Student: The target is 8-oxo-dGTP diphosphatase from Actinomycetes: MSVVVGAVIVRDGRVLAARRTRPVDLAGQWEFPGGKVEEGENLEEALARELKEELNSTISVMGEVVDGGAPWRISDKHVLRLFLATVVTGEPTAGEDHDQLRWLLPSDLGEVAWLPSDQLALPAVRRAVGSQATH

The starting binder is a nanobody: QVQLQESGGGLVQAGGSLRLSCAASGNISGIDIMGWYRQAPGKEREFVAGIPGVTTIYADSVKGRFTISRDNAKNTVYLQMNSLKPEDTAVYYCAAFEFSKRSLYWGQGTQVTVSS

Predicted structure:
């Protein structure tokens, strides 16, 4: 089972969304930053590596976002796992794969067009971020 | 190389129904998710409905009115749109997503116009 990890980065009650600019077929679609888990990595290591690469930032993981106690099985061979996180160092900036970042309230997540796999997770993300009761 | 062909759009009065179809062809064995997005004039494209595996998901604005379904034998996804409103007027795009390659394929779109 191949795992892709993504970060639900929260700051001041808002979630960070990143707009893809490449490859061309993904341009204009939004995602939670992350990527595939590499050999020899645990999930937090993979997430930390991806966020340093993509956003030039370090994060602290606060817990996993799940739907009914489970991650999202995308196919027979692929699962998406999402983790609540906060920024520890660095201000997130768009790297080579993204051209825009937005901090969205949970109620506003529908304002952007998420990649289809990330769309699946939005209800659970809204619940997880809303329950933090932060501002 | 995936081709998506939408059909079923048109003009309908408010309160009416339409059924959109999206047939997928080409190298489709890796497609994990199919769904619908729409774009109204002067607005950004927005998510409408998706069917990852056997699960269905909907935008809040269409819940209870639209139903997405899939015929795997025909590699076709349907969007049944009931109780249509003028604000549903948009070009509707079929999308197919191959998660492992992070490849996203779009149809050419089909116009839906809901008159008051």
């Amino acid at each position: 089972m191949s795992v892709v990890v993504g970060a639900v980065i929260v700051r001041d009650g808002r979630v960070l969304a990143a707009r893809r600019t490449r490859p061309v077929d993904l341009a204009g679609q939004w995602e939670f930053p992350g990527g595939k888990v590499e050999e020899g990595e645990n999930l937090e290591e993979a997430l930390a590596r991806e966020l340093k690469e993509e956003l030039n930032s370090t994060i602290s993981v606060m817990g996993e976002v799940v739907d009914g106690g489970a991650p999202w099985r995308i196919s027979d061979k692929h699962v998406l796992r999402l983790f609540l996180a906060t920024v520890v160092t660095g201000e997130p900036t768009a790297g080579e794969d993204h051209d825009q970042l937005r901090w969205l309230l949970p109620s506003d997540l529908g304002e952007v067009a998420w990649l289809p796999s990330d769309q699946l997770a939005l209800p659970a993300v809204r619940r997880a971020v809303g329950s933090q009761a932060t501002h | 190389q995936v081709q998506l062909q939408e059909s079923g759009g048109g003009l309908v009065q408010a309160g009416g129904s339409l059924r959109l179809s999206c047939a997928a062809s080409g190298n489709i064995s890796g497609i994990d998710i199919m769904g619908w997005y729409r774009q109204a004039p002067g607005k950004e494209r927005e998510f409408v409905a998706g069917i990852p595996g056997v699960t269905t998901i909907y935008a809040d604005s269409v819940k209870g009115r639209f139903t997405i379904s899939r015929d795997n034998a025909k590699n076709t996804v349907y969007l049944q749109m009931n109780s249509l409103k003028p604000e549903d007027t948009a070009v509707y795009y079929c999308a197919a997503f191959e998660f492992s390659k992070r490849s996203l394929y779009w149809g050419q779109g089909t116009q839906v116009t809901v008159s008051s």

How does it sit on the target?

Tutor: Every structure here, like every gain or loss in binding, is a computed estimate rather than a measurement. Numbering runs sequentially along each chain. In the binder's CDR1, D32 rests on target I74, and I33 on P116 and S117. In CDR2, P52 and I57 meet the target helix bearing L120. In CDR3, F97 lies against target P116 and S117, F99 against V4, I74, H78 and S117, and R102 forms a salt bridge with target E31.

Student: That is our first baseline. In trial 1, would I33V, F99L and L104F make it bind better or worse?

Tutor: Far worse, by prediction. Two nonpolar contact residues shrink, while binder L104, which sits against target L26, Q29 and P116, grows. That may spoil the fit, but no reliable pose emerges to show how.

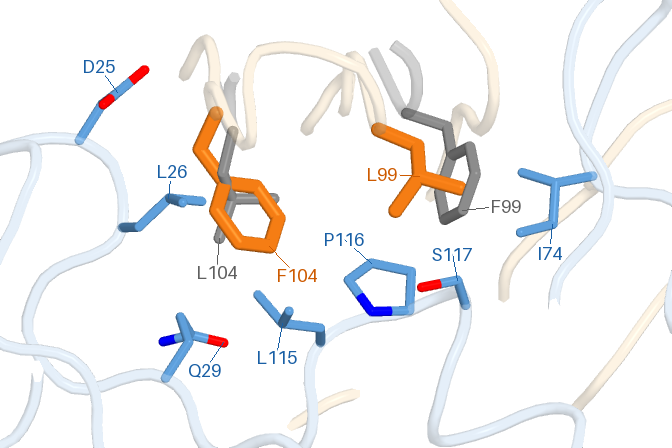
L104F and F99L near target L26, Q29, I74 and P116, with old side chains gray, new ones orange and target residues blue. Dashes in these pictures mark polar contacts in a single prediction; the text follows the consensus of the predictions, so the two can differ.

Student: Trial 2, true or false: D32L weakens binding.

Tutor: True, it is predicted to become much weaker. The aspartate beside target I74 gives way to an uncharged, greasy side chain. The variant cannot be placed confidently, so contacts offer no explanation.

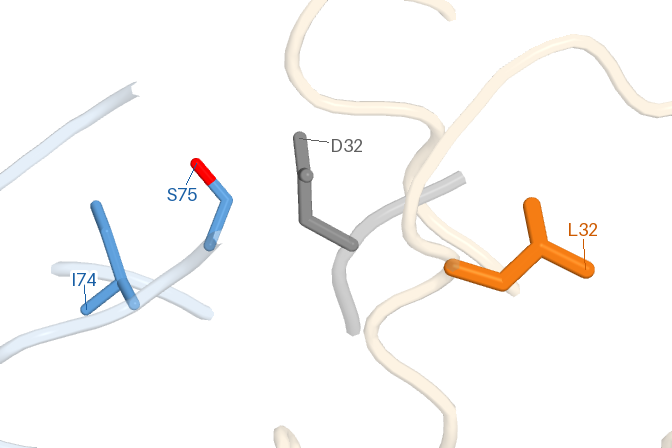
D32L beside target I74 and S75.

Student: Would trial 3, combining D32L, P52N and V54D, compromise the hold?

Tutor: Unlikely; the predicted hold tightens greatly, and this becomes the baseline. The pose shifts, putting L32 against target R73 and S75. N52 keeps the contact with target L120 and hydrogen-bonds to the backbone of R73, which proline's side chain cannot do. D54 has no consistent partner. Binder F97 gains target L26 and F99 gains K36, while framework Y37 lets go. Since D32L alone fares badly, the CDR2 mutations seem to matter, perhaps through that new bond.

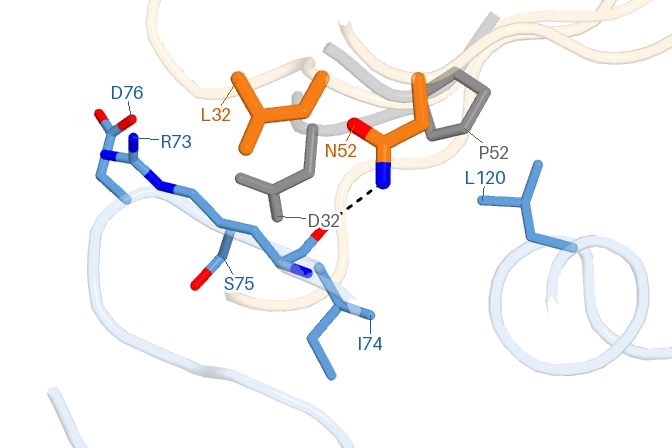
D32L and P52N with target R73, S75 and L120.

Student: How does F99R, in trial 4, affect the favourability of binding?

Tutor: It drops sharply in the prediction. The baseline's F99 ring nestles among target V4, K36, I74, S75 and H78. Arginine yields no dependable pose; it probably loses the ring's packing and brings positive charge too near that lysine.

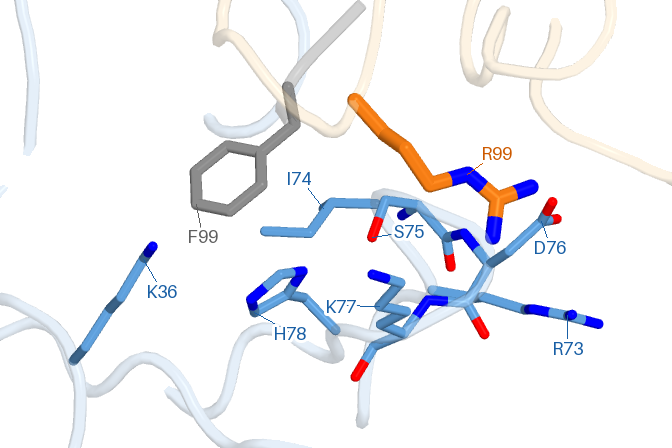
F99R overlaid on the baseline pose, near target K36, I74 and H78.

Student: Is the F99L variant of trial 5 stronger or weaker?

Tutor: Much weaker, as modelled, with no settled pose. Leucine is still hydrophobic, so this patch around target V4 and I74 seems to need the size or flat shape of phenylalanine too.

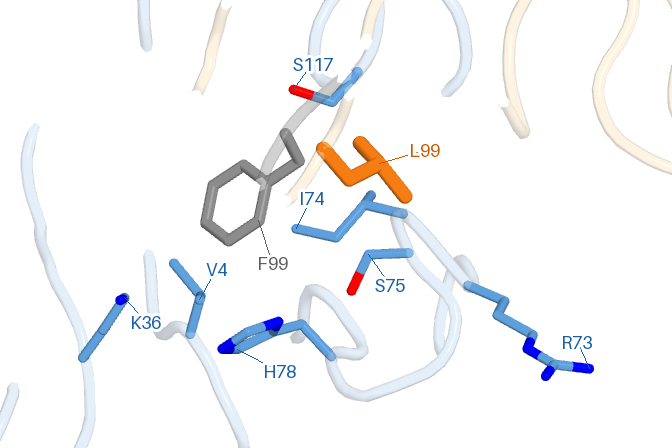
F99L overlaid on the baseline pose, among target V4, I74 and H78.

Student: Could G50S, R102W and L104F boost affinity in trial 6?

Tutor: No, predicted affinity falls steeply. In the baseline, G50 grazes target L120, R102 lies on target P23 and L26, and L104 only brushes the surface. All three grow, so crowding is possible, but the new pose is too uncertain to tell.

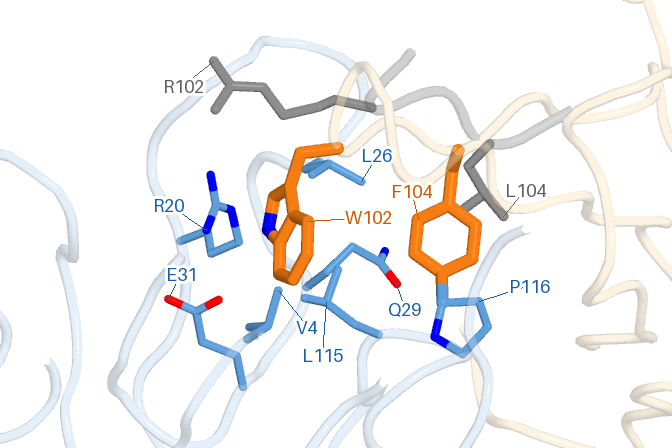
R102W and L104F near target R20, L26, Q29 and P116.

Student: Would trial 7, with G50I, F97N and S100N, bind better or worse?

Tutor: Far worse, the prediction says. I50 now reaches target P116, Q119 and L120, and N100 hydrogen-bonds to target S75, D76 and H78, where serine hardly touched. But N97 gives up the ring's contacts with target L26 and L115, though it bonds to the S117 backbone. Polar groups must shed water to bind, so the new bonds may not repay the lost packing.

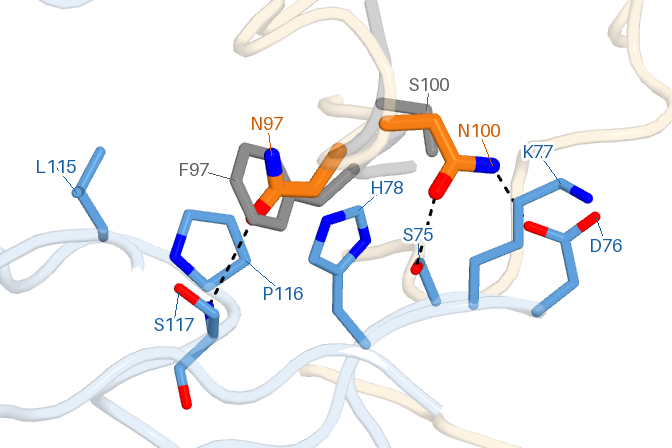
F97N and S100N with target S75, D76, H78, L115 and S117.

Student: Trial 8, true or false: N52M, F97V and R102N make a weaker binder.

Tutor: True, far weaker by computation, with no trustworthy pose. Methionine cannot reproduce asparagine's bond to the target R73 backbone, and the other mutations shorten two side chains that cover target L26. Any of them could contribute.

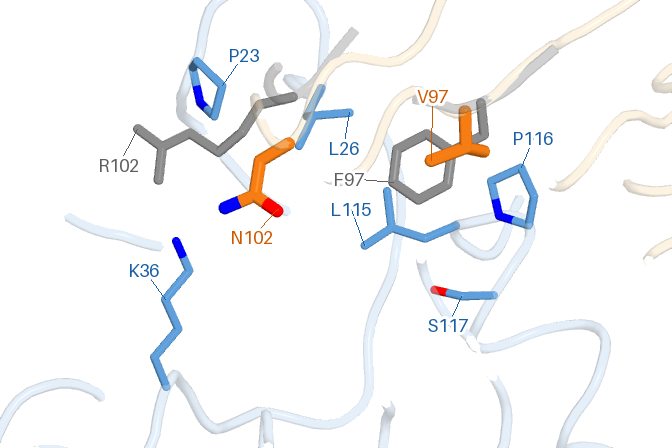
R102N and F97V near target P23, L26 and L115.

Student: Would L32Y, I57V and S100V loosen the hold in trial 9?

Tutor: Unlikely; it is expected to tighten, and all three join the baseline. Y32 keeps leucine's contacts with target R73 and S75, adds I74 and D76, and hydrogen-bonds to D76. A ring with a hydroxyl plausibly suits this partly polar stretch, though its effect is not isolated. V57 still meets target L120 and P123, and V100 remains peripheral.

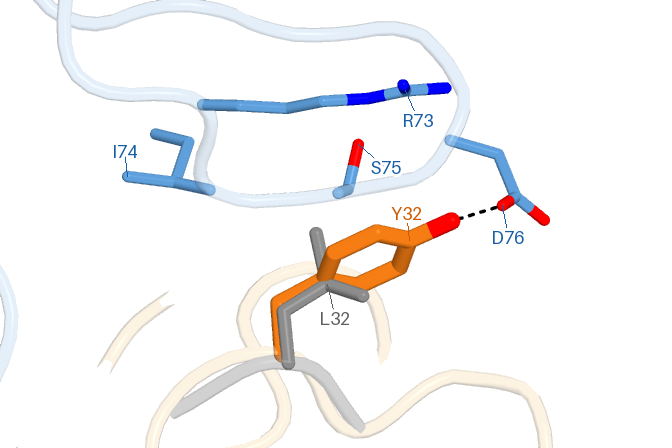
L32Y along target R73, I74, S75 and D76.

Student: What does I51M, in trial 10, do to the favourability of binding?

Tutor: It goes up in the prediction, so M51 is carried forward. Both side chains at this CDR2 position only skim target L120, and the contacts do not explain the gain.

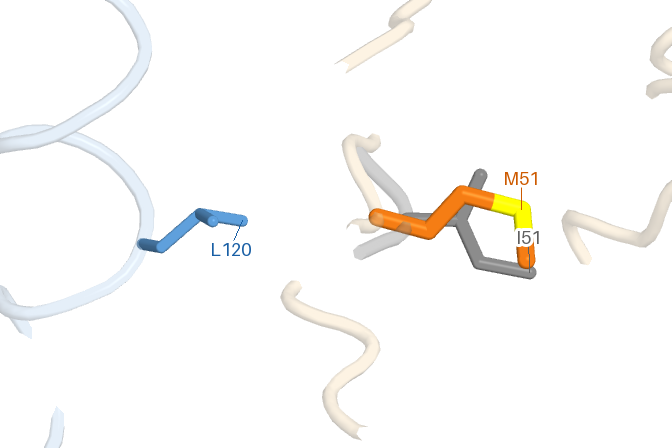
I51M near target L120.

Student: Is trial 11, with Y32R, F97W and F99V, stronger or weaker than that baseline?

Tutor: Predicted to be far weaker. Three aromatic contacts change at once: Y32 on target I74 and S75, F97 on target L26, L115 and P116, and F99 around target V4. No convincing pose remains. Valine at 99 is a suspect, given how leucine fares there.

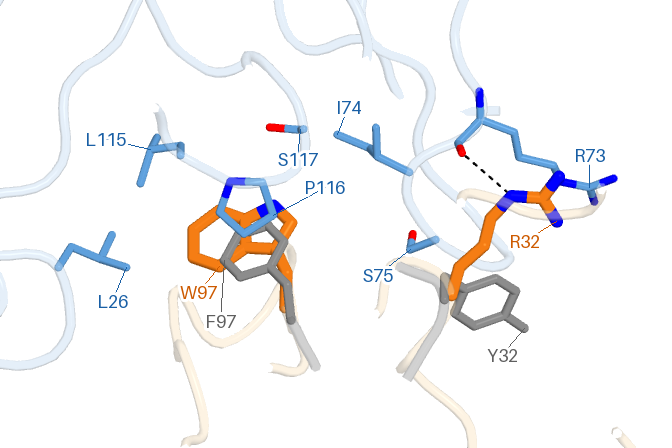
Y32R and F97W with target L26, I74, S75 and P116.

Student: Could I33L, F99W and S103A raise affinity in trial 12?

Tutor: No, they are expected to reduce it. L33 keeps target I74, S117 and L120 but loses P116. W99 keeps most of phenylalanine's partners but loses target S75, and A103 stays marginal. The decline is milder than with other replacements at 99, perhaps because an aromatic ring remains.

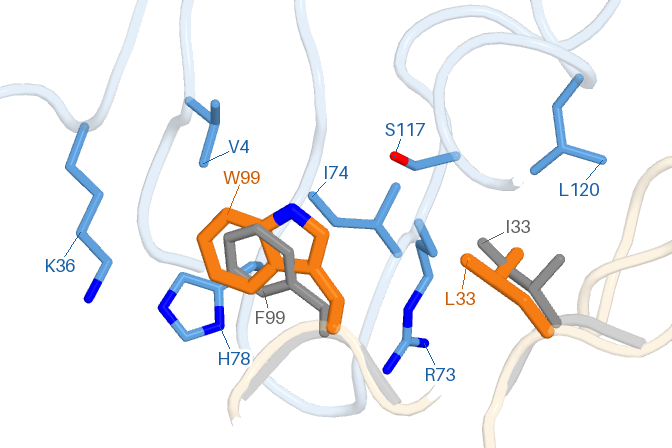
F99W and I33L among target V4, I74, H78 and L120.

Student: Would F97W, R102F and S103G bind better or worse in trial 13?

Tutor: Much worse, as computed. W97 still meets target L26, L115 and P116. F102 still meets target P23 and L26, without arginine's like charge near R20 and K36. These contacts leave the loss unexplained; tryptophan's bulk or a looser loop with glycine might be responsible.

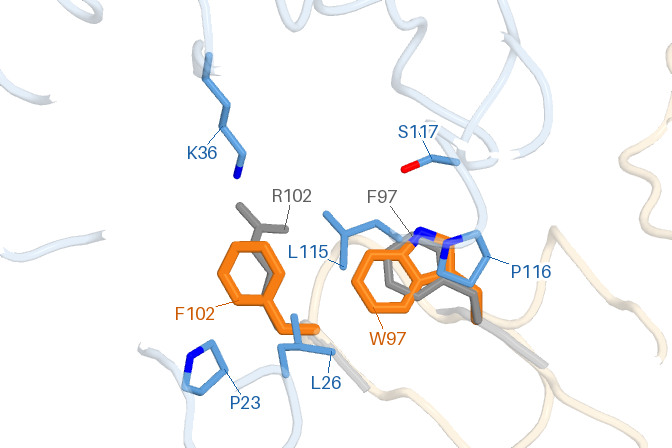
F97W and R102F beside target P23, L26, L115 and P116.

Student: Trial 14, true or false: Y32W, I33G and R102K weaken binding.

Tutor: True, predicted binding is far weaker, and the pose is unresolved. Positions 32 and 102 keep their chemical character, but glycine removes a side chain bridging target I74, P116, S117 and L120. That is a plausible cause, though untested alone.

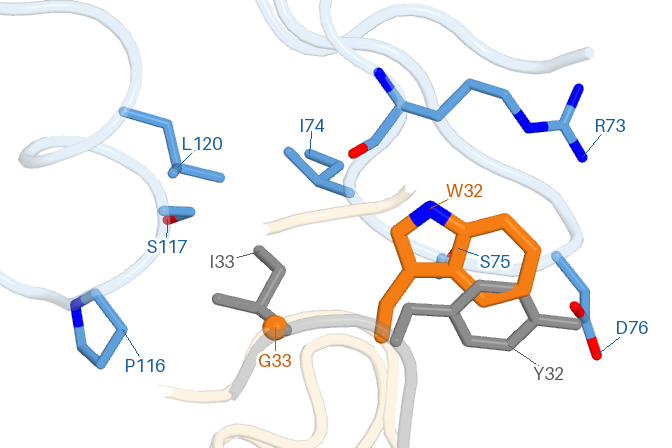
Y32W and I33G near target I74, S75, P116 and L120.

Student: Would Y32G, T55N and F97I compromise the hold in trial 15?

Tutor: Yes, severely, according to the prediction. The binder loses one ring from target I74 and S75 and another from L26, L115 and P116, whereas its T55 makes only glancing contact. Lost packing seems likely, though there is no firm pose to inspect.

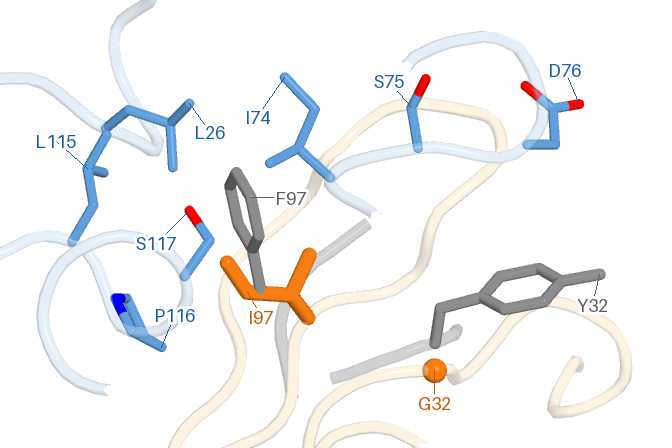
F97I and Y32G with target L26, I74, S75 and L115.

Student: How does favourability respond to F99E, R102N and S103F in trial 16?

Tutor: It is computed to fall a long way. E99 retains target I74 and S75 but loses V4, K36 and H78, suggesting that a carboxylate is a poor substitute for the ring even with a lysine nearby. N102 keeps target P23 and L26, and F103 now leans on target D25.

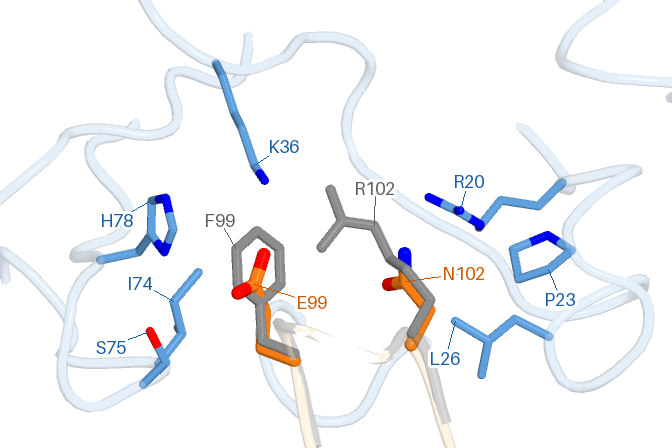
F99E and R102N near target P23, L26, K36 and I74.

Student: Is trial 17, with N52F, F99M and V100R, stronger or weaker?

Tutor: Far weaker in the model, with no clear placement. F52 cannot make the side-chain bond to the target R73 backbone, flexible methionine replaces the ring at 99, and R100 adds charge at the interface's edge. Their effects cannot be separated.

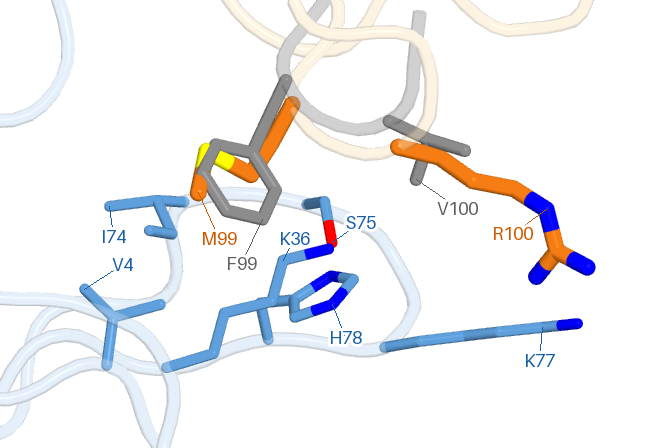
F99M and V100R among target V4, K36, S75 and H78.

Student: Which design comes out best overall?

Tutor: The baseline from trial 10, carrying D32Y, I51M, P52N, V54D, I57V and S100V relative to the start. It has a confidently modelled interface and is predicted to bind far better than the starting design: QVQLQESGGGLVQAGGSLRLSCAASGNISGIYIMGWYRQAPGKEREFVAGMNGDTTVYADSVKGRFTISRDNAKNTVYLQMNSLKPEDTAVYYCAAFEFVKRSLYWGQGTQVTVSS

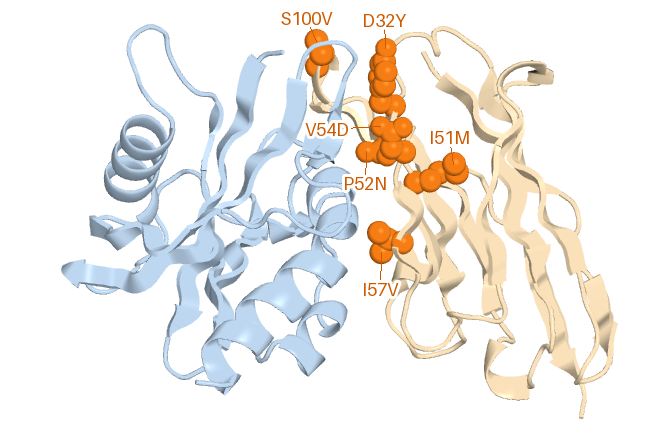
The final complex, with the target pale blue, the binder pale orange and side chains that differ from the start as orange spheres.

Student: So what does this target want from a binder?

Tutor: The predictions favor a closely fitted nonpolar core. Phenylalanine at binder position 99, against target V4, K36, I74, S75 and H78, has the clearest support. They also favor phenylalanine at 97 on target L26, L115 and P116, and isoleucine at 33 between target I74 and the L120 helix, although those positions change only alongside others.

Around that core, they favor tyrosine at 32 on target I74 and S75, asparagine at 52 bonding to the target R73 backbone, a nonpolar side chain at 57 on target L120 and P123, and methionine at 51 for reasons unclear. They argue against shrinking or enlarging the core side chains, placing charge at 99, or trading aromatic packing for extra hydrogen bonds.